User: A lone glutamate, set in a loop beside a largely nonpolar helical surface, is the only charged residue in this site on the carbonic anhydrase from Candidatus Ryanbacteria. The binder is a nanobody, numbered sequentially along its chain.

The target sequence is: MNPDASLIKFNKAEFLSGKQIIALETAKDHYHADAAVVWCFDDRFSSALSVFLETKQIKRKDLVCIAGGLKTLASPDNENDRTFVLGQILASIALHHTPTVYLMVHSDCGKYGGLQTFGNDENAELRHYQLEAKRAVDFLTANLEASIKIEPVFVDFTGVWKI

The starting nanobody is: QVQLAESGGGLVQAGGSLRLSCAASGRTDDIYSMGWFRQAPGKERDFVAGIKVKSGSTYYADSVKGRFTITRDNYKNTLYLQMDSLKPEDTAVYYCKGLLFDLRSVRVEDVWGQGTLVTVSS

A model of the two together, with the target as the first chain:
Amino acid sequence: MNPDASLIKFNKAEFLSGKQIIALETAKDHYHADAAVVWCFDDRFSSALSVFLETKQIKRKDLVCIAGGLKTLASPDNENDRTFVLGQILASIALHHTPTVYLMVHSDCGKYGGLQTFGNDENAELRHYQLEAKRAVDFLTANLEASIKIEPVFVDFTGVWKI
Amino acid sequence: QVQLAESGGGLVQAGGSLRLSCAASGRTDDIYSMGWFRQAPGKERDFVAGIKVKSGSTYYADSVKGRFTITRDNYKNTLYLQMDSLKPEDTAVYYCKGLLFDLRSVRVEDVWGQGTLVTVSS
Repeated sequence: MNPDASLIKFNKAEFLSGKQIIALETAKDHYHADAAVVWCFDDRFSSALSVFLETKQIKRKDLVCIAGGLKTLASPDNENDRTFVLGQILASIALHHTPTVYLMVHSDCGKYGGLQTFGNDENAELRHYQLEAKRAVDFLTANLEASIKIEPVFVDFTGVWKI
Repeated sequence: QVQLAESGGGLVQAGGSLRLSCAASGRTDDIYSMGWFRQAPGKERDFVAGIKVKSGSTYYADSVKGRFTITRDNYKNTLYLQMDSLKPEDTAVYYCKGLLFDLRSVRVEDVWGQGTLVTVSS
């Protein structure tokens, strides 16, 4: 019998009444982020996100993955949504010393009503997204330190574009 | 809790100047940025100028660049808007806004003053 019960080791399997589903070793070190990334949750563009991060050499990111991407900063349905996303960006900067914010909008975005809402005119959709990107950049410029780089991107079915 | 109180509004002739003040009180350490907004009758509230508290960096709406200057007195916790070369279209209620950021809760909150009326006559 162990006389020192105060040294009883805590075991996650006993607390969780189950077993580890996936064994994965994760580093405990805190990090400095290379960027905060505001991206749309449309899964057609999840591979584009991965390629974008690799191409830009973004090793550590703080991801804000939401319907419509930059729409919430440009033309939200509710002002509380705008300030919620701003709070995520500010926290990334404060906690992880993030120097750059990427903002994404994409072709045929359901939050904008899809391409059909633009009469299936890709040029009309892109012109609207140029205005939306400017609105989002202007909002962040007014609210972030001048040292923070803000870069909007447009994603279509052929890749990622400067916008 | 942060309270903002504007002052300095009034009636002025076109081409004239005014200086608006906004005194901040309460837990002012949470203020991340401050700014001025204005609302003309029947219009939406428009951004005028902003200042980041830590860096002192400023940003202006295109309609006021070169005419308006935003500054902040750190000792008095007071925000100023110097308005020069005033035009009738500058007539509006001017609001002071503080943007508060609390890192622990990851919460952003806007705090607004009650507004001060600026009237620019022809």

How should I read the comparisons?

Reply: Every structure and binding effect here is inferred by computation, not observed. Each candidate is compared with the parent sequence, meaning the best design so far.

User: Leu103, in the nanobody's CDR3, rests against the target's Ala91, Ala94 and Leu95. Is Leu103Gly beneficial for engaging the target?

Reply: No, it is predicted to be detrimental. No reliable bound arrangement emerges, but removing the side chain probably leaves that nonpolar helical patch uncovered.

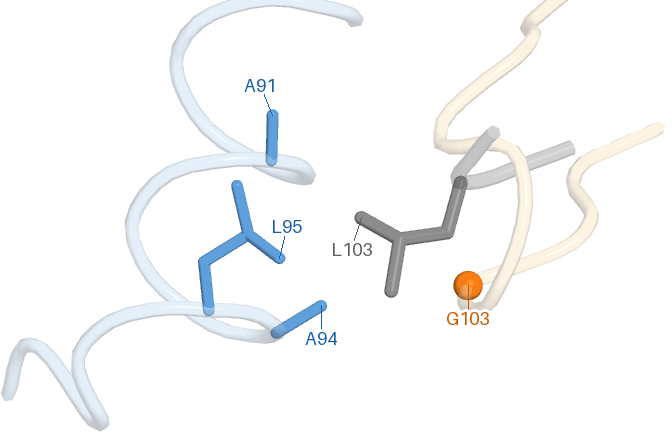
Leu103Gly beside target Ala91, Ala94 and Leu95, with the old side chain gray, the new one orange and target residues blue. Throughout, dashed lines are the polar contacts of just the one model drawn; the discussion ignores those that don't recur across predictions.

User: Ser57 in CDR2 only grazes the target's Glu145 and Ala146. What does Ser57Val do to binding?

Reply: Decline, as predicted. The candidate cannot be placed with confidence, and serine's faint contacts do not explain the loss.

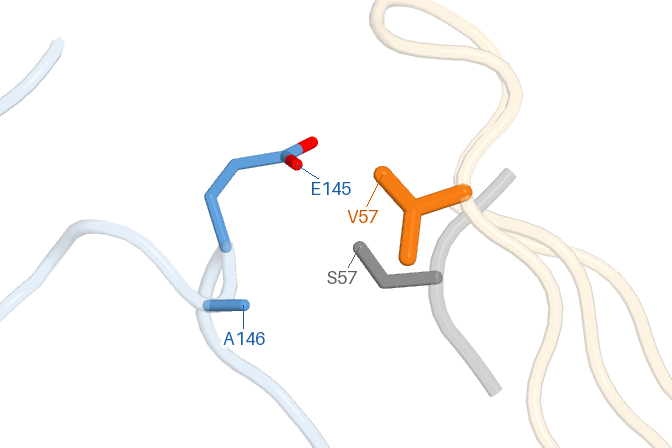
Ser57Val near target Glu145 and Ala146.

User: Val106 in CDR3 lies against the target's Gln88 and Ala91. Which binds more strongly, Val106Pro or the parent sequence?

Reply: The parent sequence, by prediction. The candidate's placement is uncertain. Proline restricts the backbone and removes an amide hydrogen, which may distort the loop.

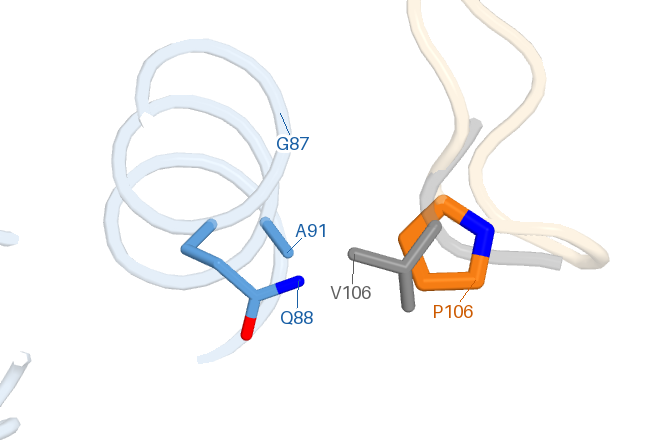
Val106Pro with target Gly87, Gln88 and Ala91.

User: Back to Leu103 and its patch of target Ala91, Ala94 and Leu95. Does Leu103Phe make the association less stable?

Reply: Yes, the modelled association is less stable, with no dependable bound structure. Since glycine also loses, the patch seems to need a particular size and shape as well as nonpolar character.

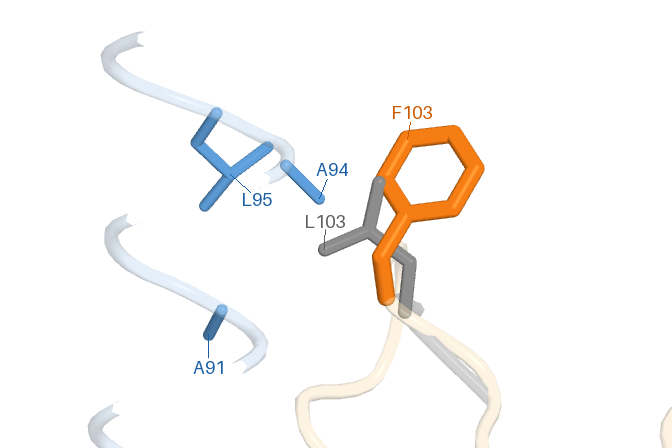
Leu103Phe with target Ala91, Ala94 and Leu95.

User: Lys52 in CDR2 hydrogen-bonds to the target backbone at Thr141 and Leu144, and leans on Asn143, Leu144 and Glu145. Lys52Met: keep or toss?

Reply: Keep; predicted binding improves, and this becomes the parent sequence. Methionine gives up the hydrogen bonds but retains the other three contacts. Nanobody Phe47 also gains contact with target Ala142, and nanobody Leu99 with target Asn143. Burying lysine's charge may cost more than its hydrogen bonds repay.

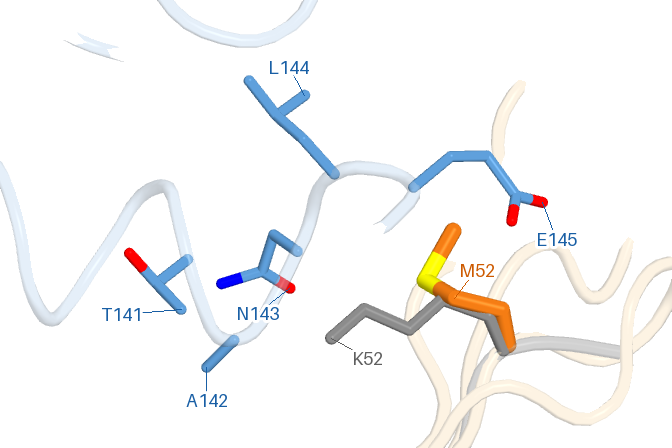
Lys52Met against the target stretch from Thr141 to Glu145.

User: Val108 in CDR3 covers the target's Thr83, Leu86 and Gly87. Does Val108Thr help or hurt?

Reply: It hurts predicted binding. Threonine hydrogen-bonds to the Thr83 backbone and still meets Gly87, but loses Leu86, while nanobody Val106 comes away from target Gly87 and Gln88. The two side chains have similar shapes, so nonpolar packing appears worth more here than the added bond.

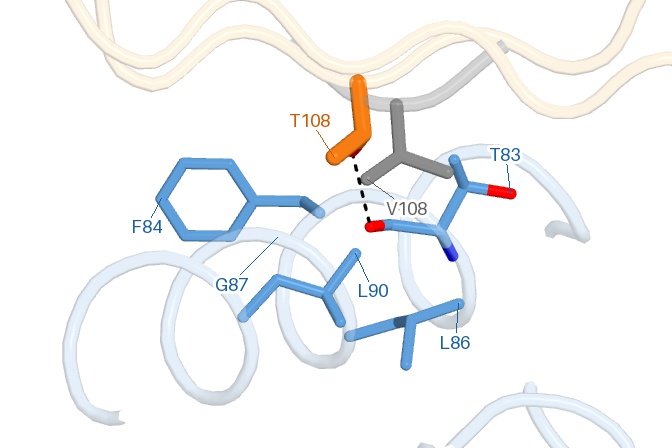
Val108Thr with target Thr83, Leu86 and Gly87.

User: The nanobody's Met52 sits against target Asn143, Leu144 and Glu145. Can Met52Gln be regarded as beneficial?

Reply: No, it is predicted to be strongly detrimental, and the complex has no trustworthy geometry. Glutamine is about as long as methionine, which points to its polarity as the likely problem.

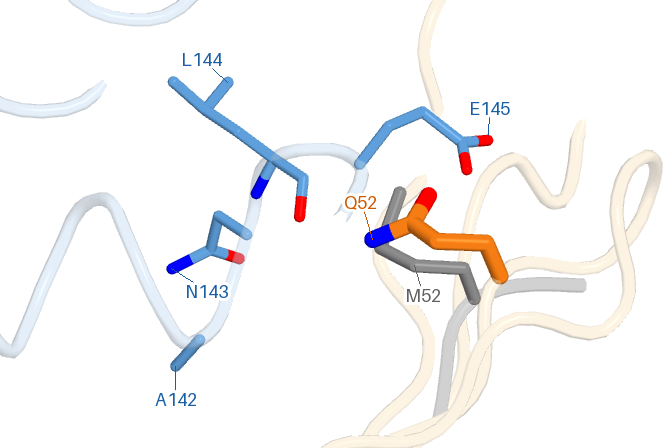
Met52Gln with target Asn143, Leu144 and Glu145.

User: Ser57 still just brushes the target's Glu145 and Ala146. What is the verdict on Ser57Val with Met52 in place?

Reply: Decline, again a prediction without a settled binding mode. Valine may suit the local CDR2 shape poorly, though the contacts offer no explanation.

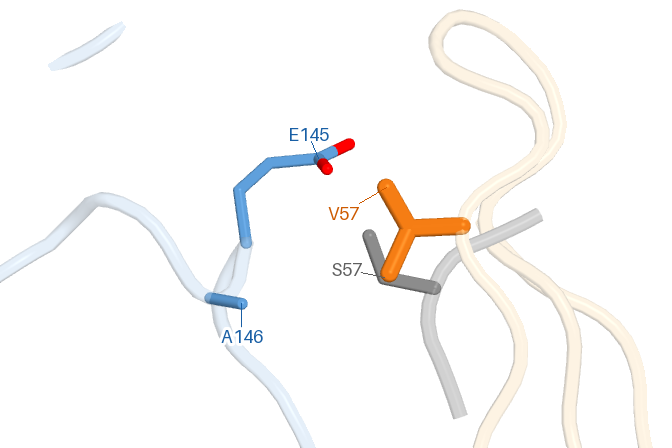
Ser57Val in the Met52 background, near target Glu145 and Ala146.

User: Asp110 in CDR3 hardly reaches the target's Thr83. How does Asp110Phe rank against the parent sequence?

Reply: The candidate is predicted to bind more strongly and is carried forward. Its ring settles against target Thr83, Leu86 and Phe139, probably burying a mostly nonpolar surface that the short, charged aspartate leaves unused.

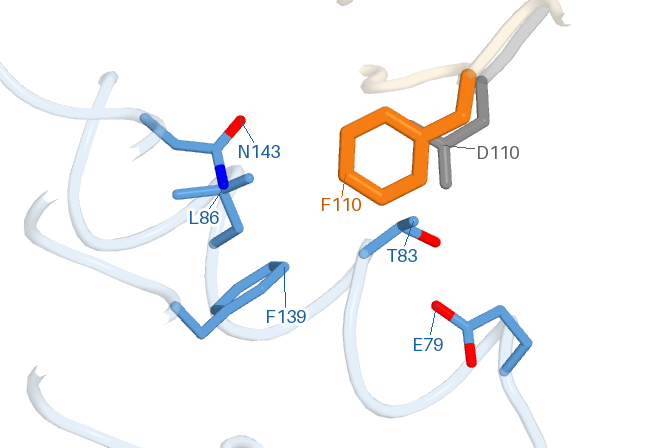
Asp110Phe with target Thr83, Leu86 and Phe139.

User: In this parent sequence, Met52 contacts the target's Leu144 and Glu145. Does Met52Trp destabilize the association?

Reply: No, computed stability is about the same, so methionine stays. Tryptophan touches the same two residues. Set beside lysine and glutamine, this suggests that hydrophobic character matters more here than size.

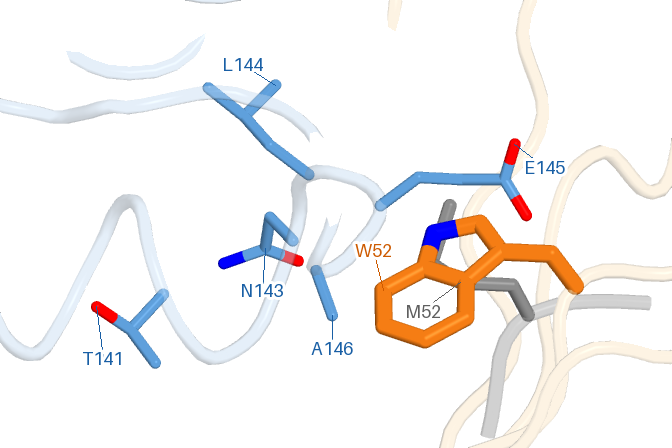
Met52Trp with target Leu144 and Glu145.

User: Tyr32 in CDR1 rests on the target's Leu90. Would you keep or toss Tyr32Phe?

Reply: Either; predicted binding is essentially unaffected, and the parent sequence stands. Phenylalanine meets Leu90 too, so the hydroxyl seems to contribute little.

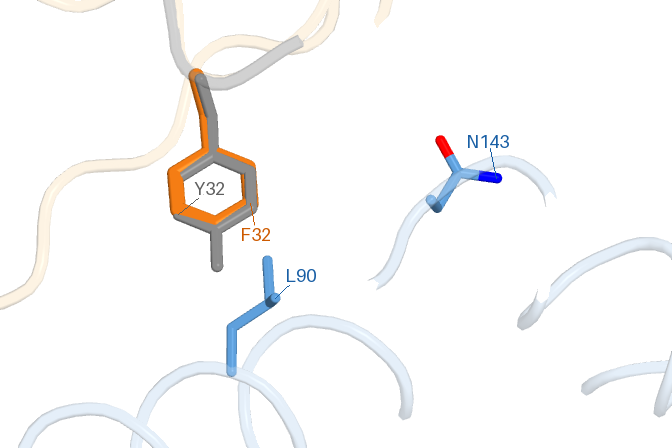
Tyr32Phe beside target Leu90.

User: In CDR3, Phe101 contacts target Leu90 and Ala91, Leu103 covers Ala91, Ala94 and Leu95, and Phe110 meets Thr83, Leu86 and Phe139. Together, do Phe101Tyr, Leu103Ile and Phe110Tyr help or hurt?

Reply: They hurt, according to the prediction. Tyr101 hydrogen-bonds to the target backbone at Gly87 and Ala91 and lies against Gly87 and Leu90. Ile103 loses Ala94. Tyr110 keeps Thr83 and hydrogen-bonds to target Glu79, but leaves Leu86 and Phe139. Nanobody Tyr59 gains contact with target Ala142. Lost nonpolar packing may outweigh the new bonds, though no single substitution can be blamed.

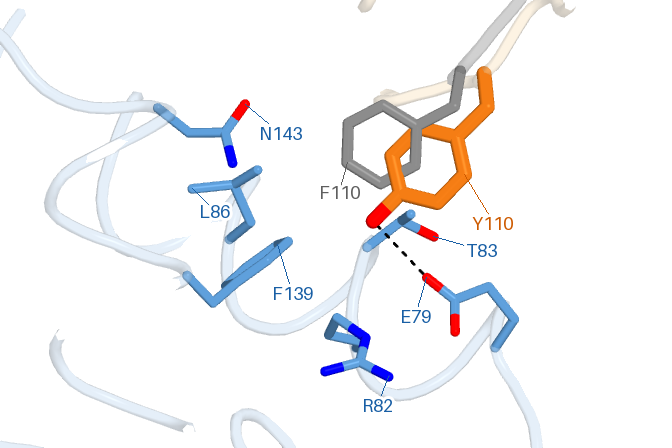
Phe110Tyr with target Glu79, Thr83, Leu86 and Phe139.

User: Lys97, at the base of CDR3, makes only glancing contact with target Asn143. Is Lys97Arg beneficial?

Reply: Yes, it is predicted to be beneficial and joins the parent sequence. Arginine hydrogen-bonds to Asn143, plausibly because it reaches farther and spreads its donor groups more widely while keeping the positive charge.

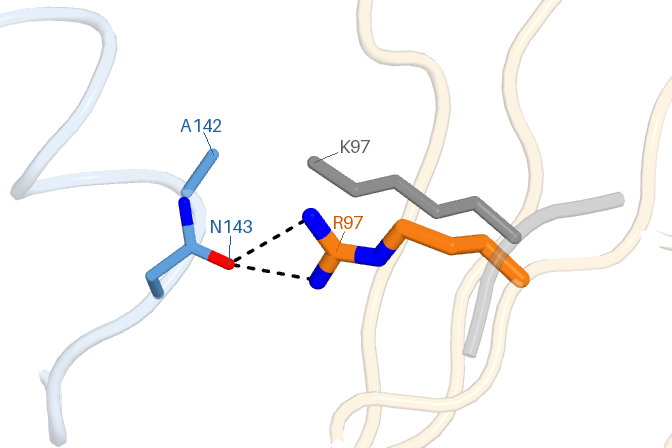
Lys97Arg beside target Ala142 and Asn143.

User: Now combine Arg97Gly, Leu103Val and Phe110Ile. The old residues supply, in order, the bond to target Asn143, the cover over Ala91, Ala94 and Leu95, and the contacts with Thr83, Leu86 and Phe139. What is the consequence?

Reply: Decline, and the predicted drop is large. Gly97 has no persistent target contact, Val103 retains only Leu95, and Ile110 only Thr83. Nanobody Leu99 picks up target Leu86. Shrinking three side chains probably strips away too much interface, but their separate shares are unknown.

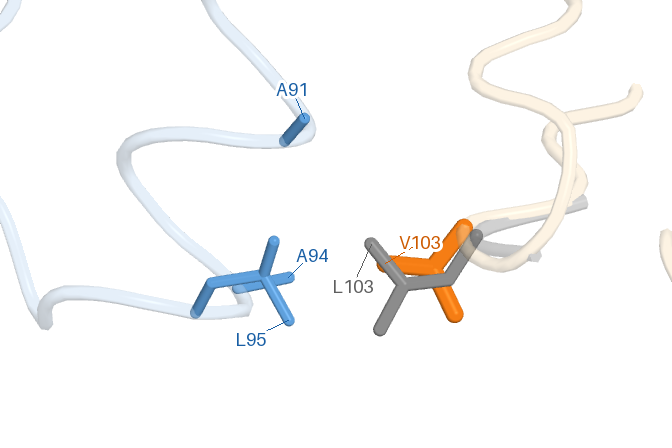
Leu103Val with target Ala91, Ala94 and Leu95.

User: The nanobody's Tyr32 touches target Leu90, its Met52 touches Leu144 and Glu145, and its Ser55 hydrogen-bonds to Glu145. Which binds more strongly, the parent sequence or a candidate with Tyr32Arg, Met52Ile and Ser55Asn?

Reply: The candidate appears stronger in the prediction, and all three substitutions are carried forward. Arg32 keeps the Leu90 contact and forms a salt bridge with Glu145. Ile52 lies against Glu145, while Asn55 makes no lasting contact. Framework Phe37 gains target Ala142, and nanobody Val106 loses target Ala91. The charge pairing could explain the gain, but the credit belongs to the set.

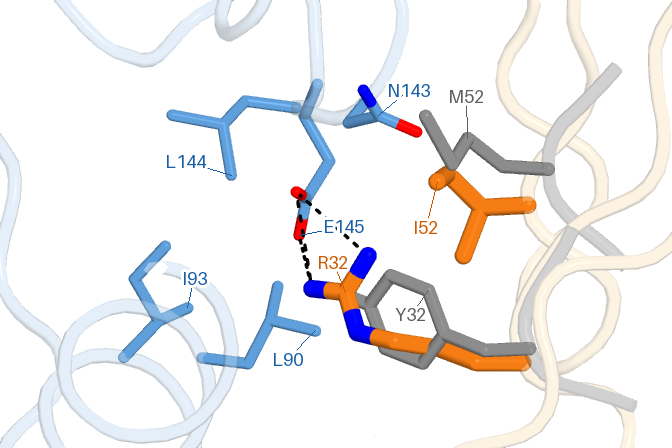
Tyr32Arg and Met52Ile with target Leu90, Leu144 and Glu145.

User: Leu99 in CDR3 sits against the target's Asn143. Does Leu99Glu make the association less stable?

Reply: Yes, it is expected to be less stable. Glutamate only skims target Leu86, Leu90 and Asn143, although nanobody Arg32 and Arg97 gain hydrogen bonds to the target backbone at Asn143 and Ala142, respectively. A carboxylate near two leucines probably sheds water with too little in return.

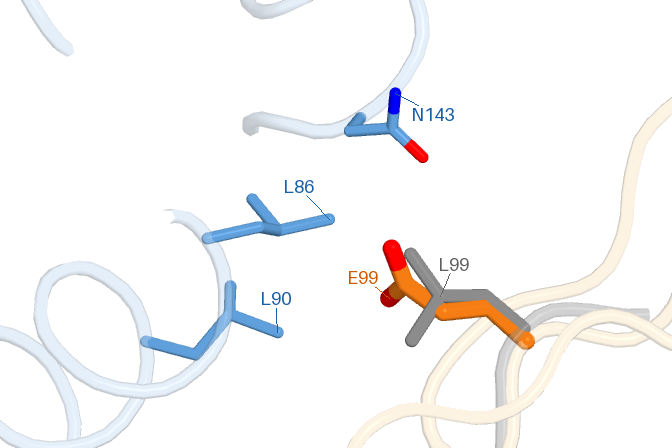
Leu99Glu with target Leu86, Leu90 and Asn143.

User: Lys54 in CDR2 has no consistent contact with the target. Lys54Arg: keep or toss?

Reply: Either; computed binding is about the same, so lysine stays. Arginine finds no lasting partner either, which likely explains the lack of effect.

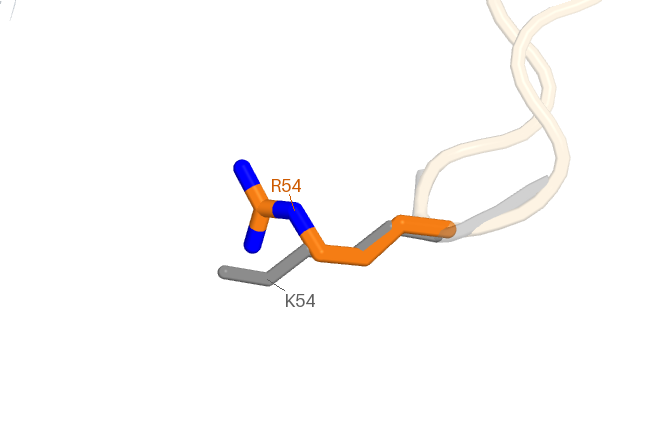
Lys54Arg, with no target residue close enough to be drawn.

User: Which design is best overall?

Reply: The one carrying Tyr32Arg, Lys52Ile, Ser55Asn, Lys97Arg and Asp110Phe relative to the start. It is predicted to bind far better than the starting nanobody, with a confidently modelled interface.

Its sequence is: QVQLAESGGGLVQAGGSLRLSCAASGRTDDIRSMGWFRQAPGKERDFVAGIIVKNGSTYYADSVKGRFTITRDNYKNTLYLQMDSLKPEDTAVYYCRGLLFDLRSVRVEFVWGQGTLVTVSS

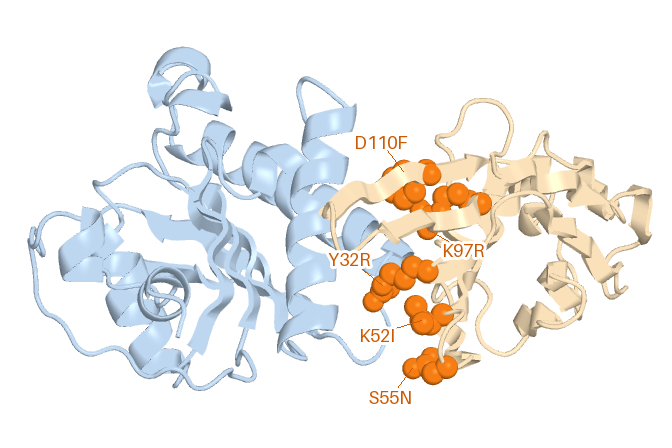
The whole final complex, with the target pale blue, the nanobody pale orange and side chains that differ from the start as orange spheres.

User: What does this target want from a binder?

Reply: The predictions favor well-fitted nonpolar side chains from CDR3 along the target's helical surface. Leu103 covers target Ala91, Ala94 and Leu95, and Phe101 meets Gly87, Leu90 and Ala91. Val106 lies on Gly87 and Gln88, Val108 on Thr83 and Leu86, and Phe110 reaches across Thr83, Leu86, Phe139 and Asn143.

Around the target's Ala142 to Ala146, they favor hydrophobic packing with a few polar partners. Nanobody Phe37, Phe47 and Tyr59 gather around Ala142, and Leu99 rests on Asn143. Position 52 does best with a hydrophobic residue and tolerates a range of sizes. Arg97 hydrogen-bonds to Asn143, and Arg32 pairs with Glu145, though its benefit is seen only in combination.

On the nanobody, the predictions argue against glycine or phenylalanine at 103, proline at 106, valine at 57, and polar replacements such as Gln52, Glu99 and Thr108. Above all, they discourage trading nonpolar packing on the helical surface for extra hydrogen bonds.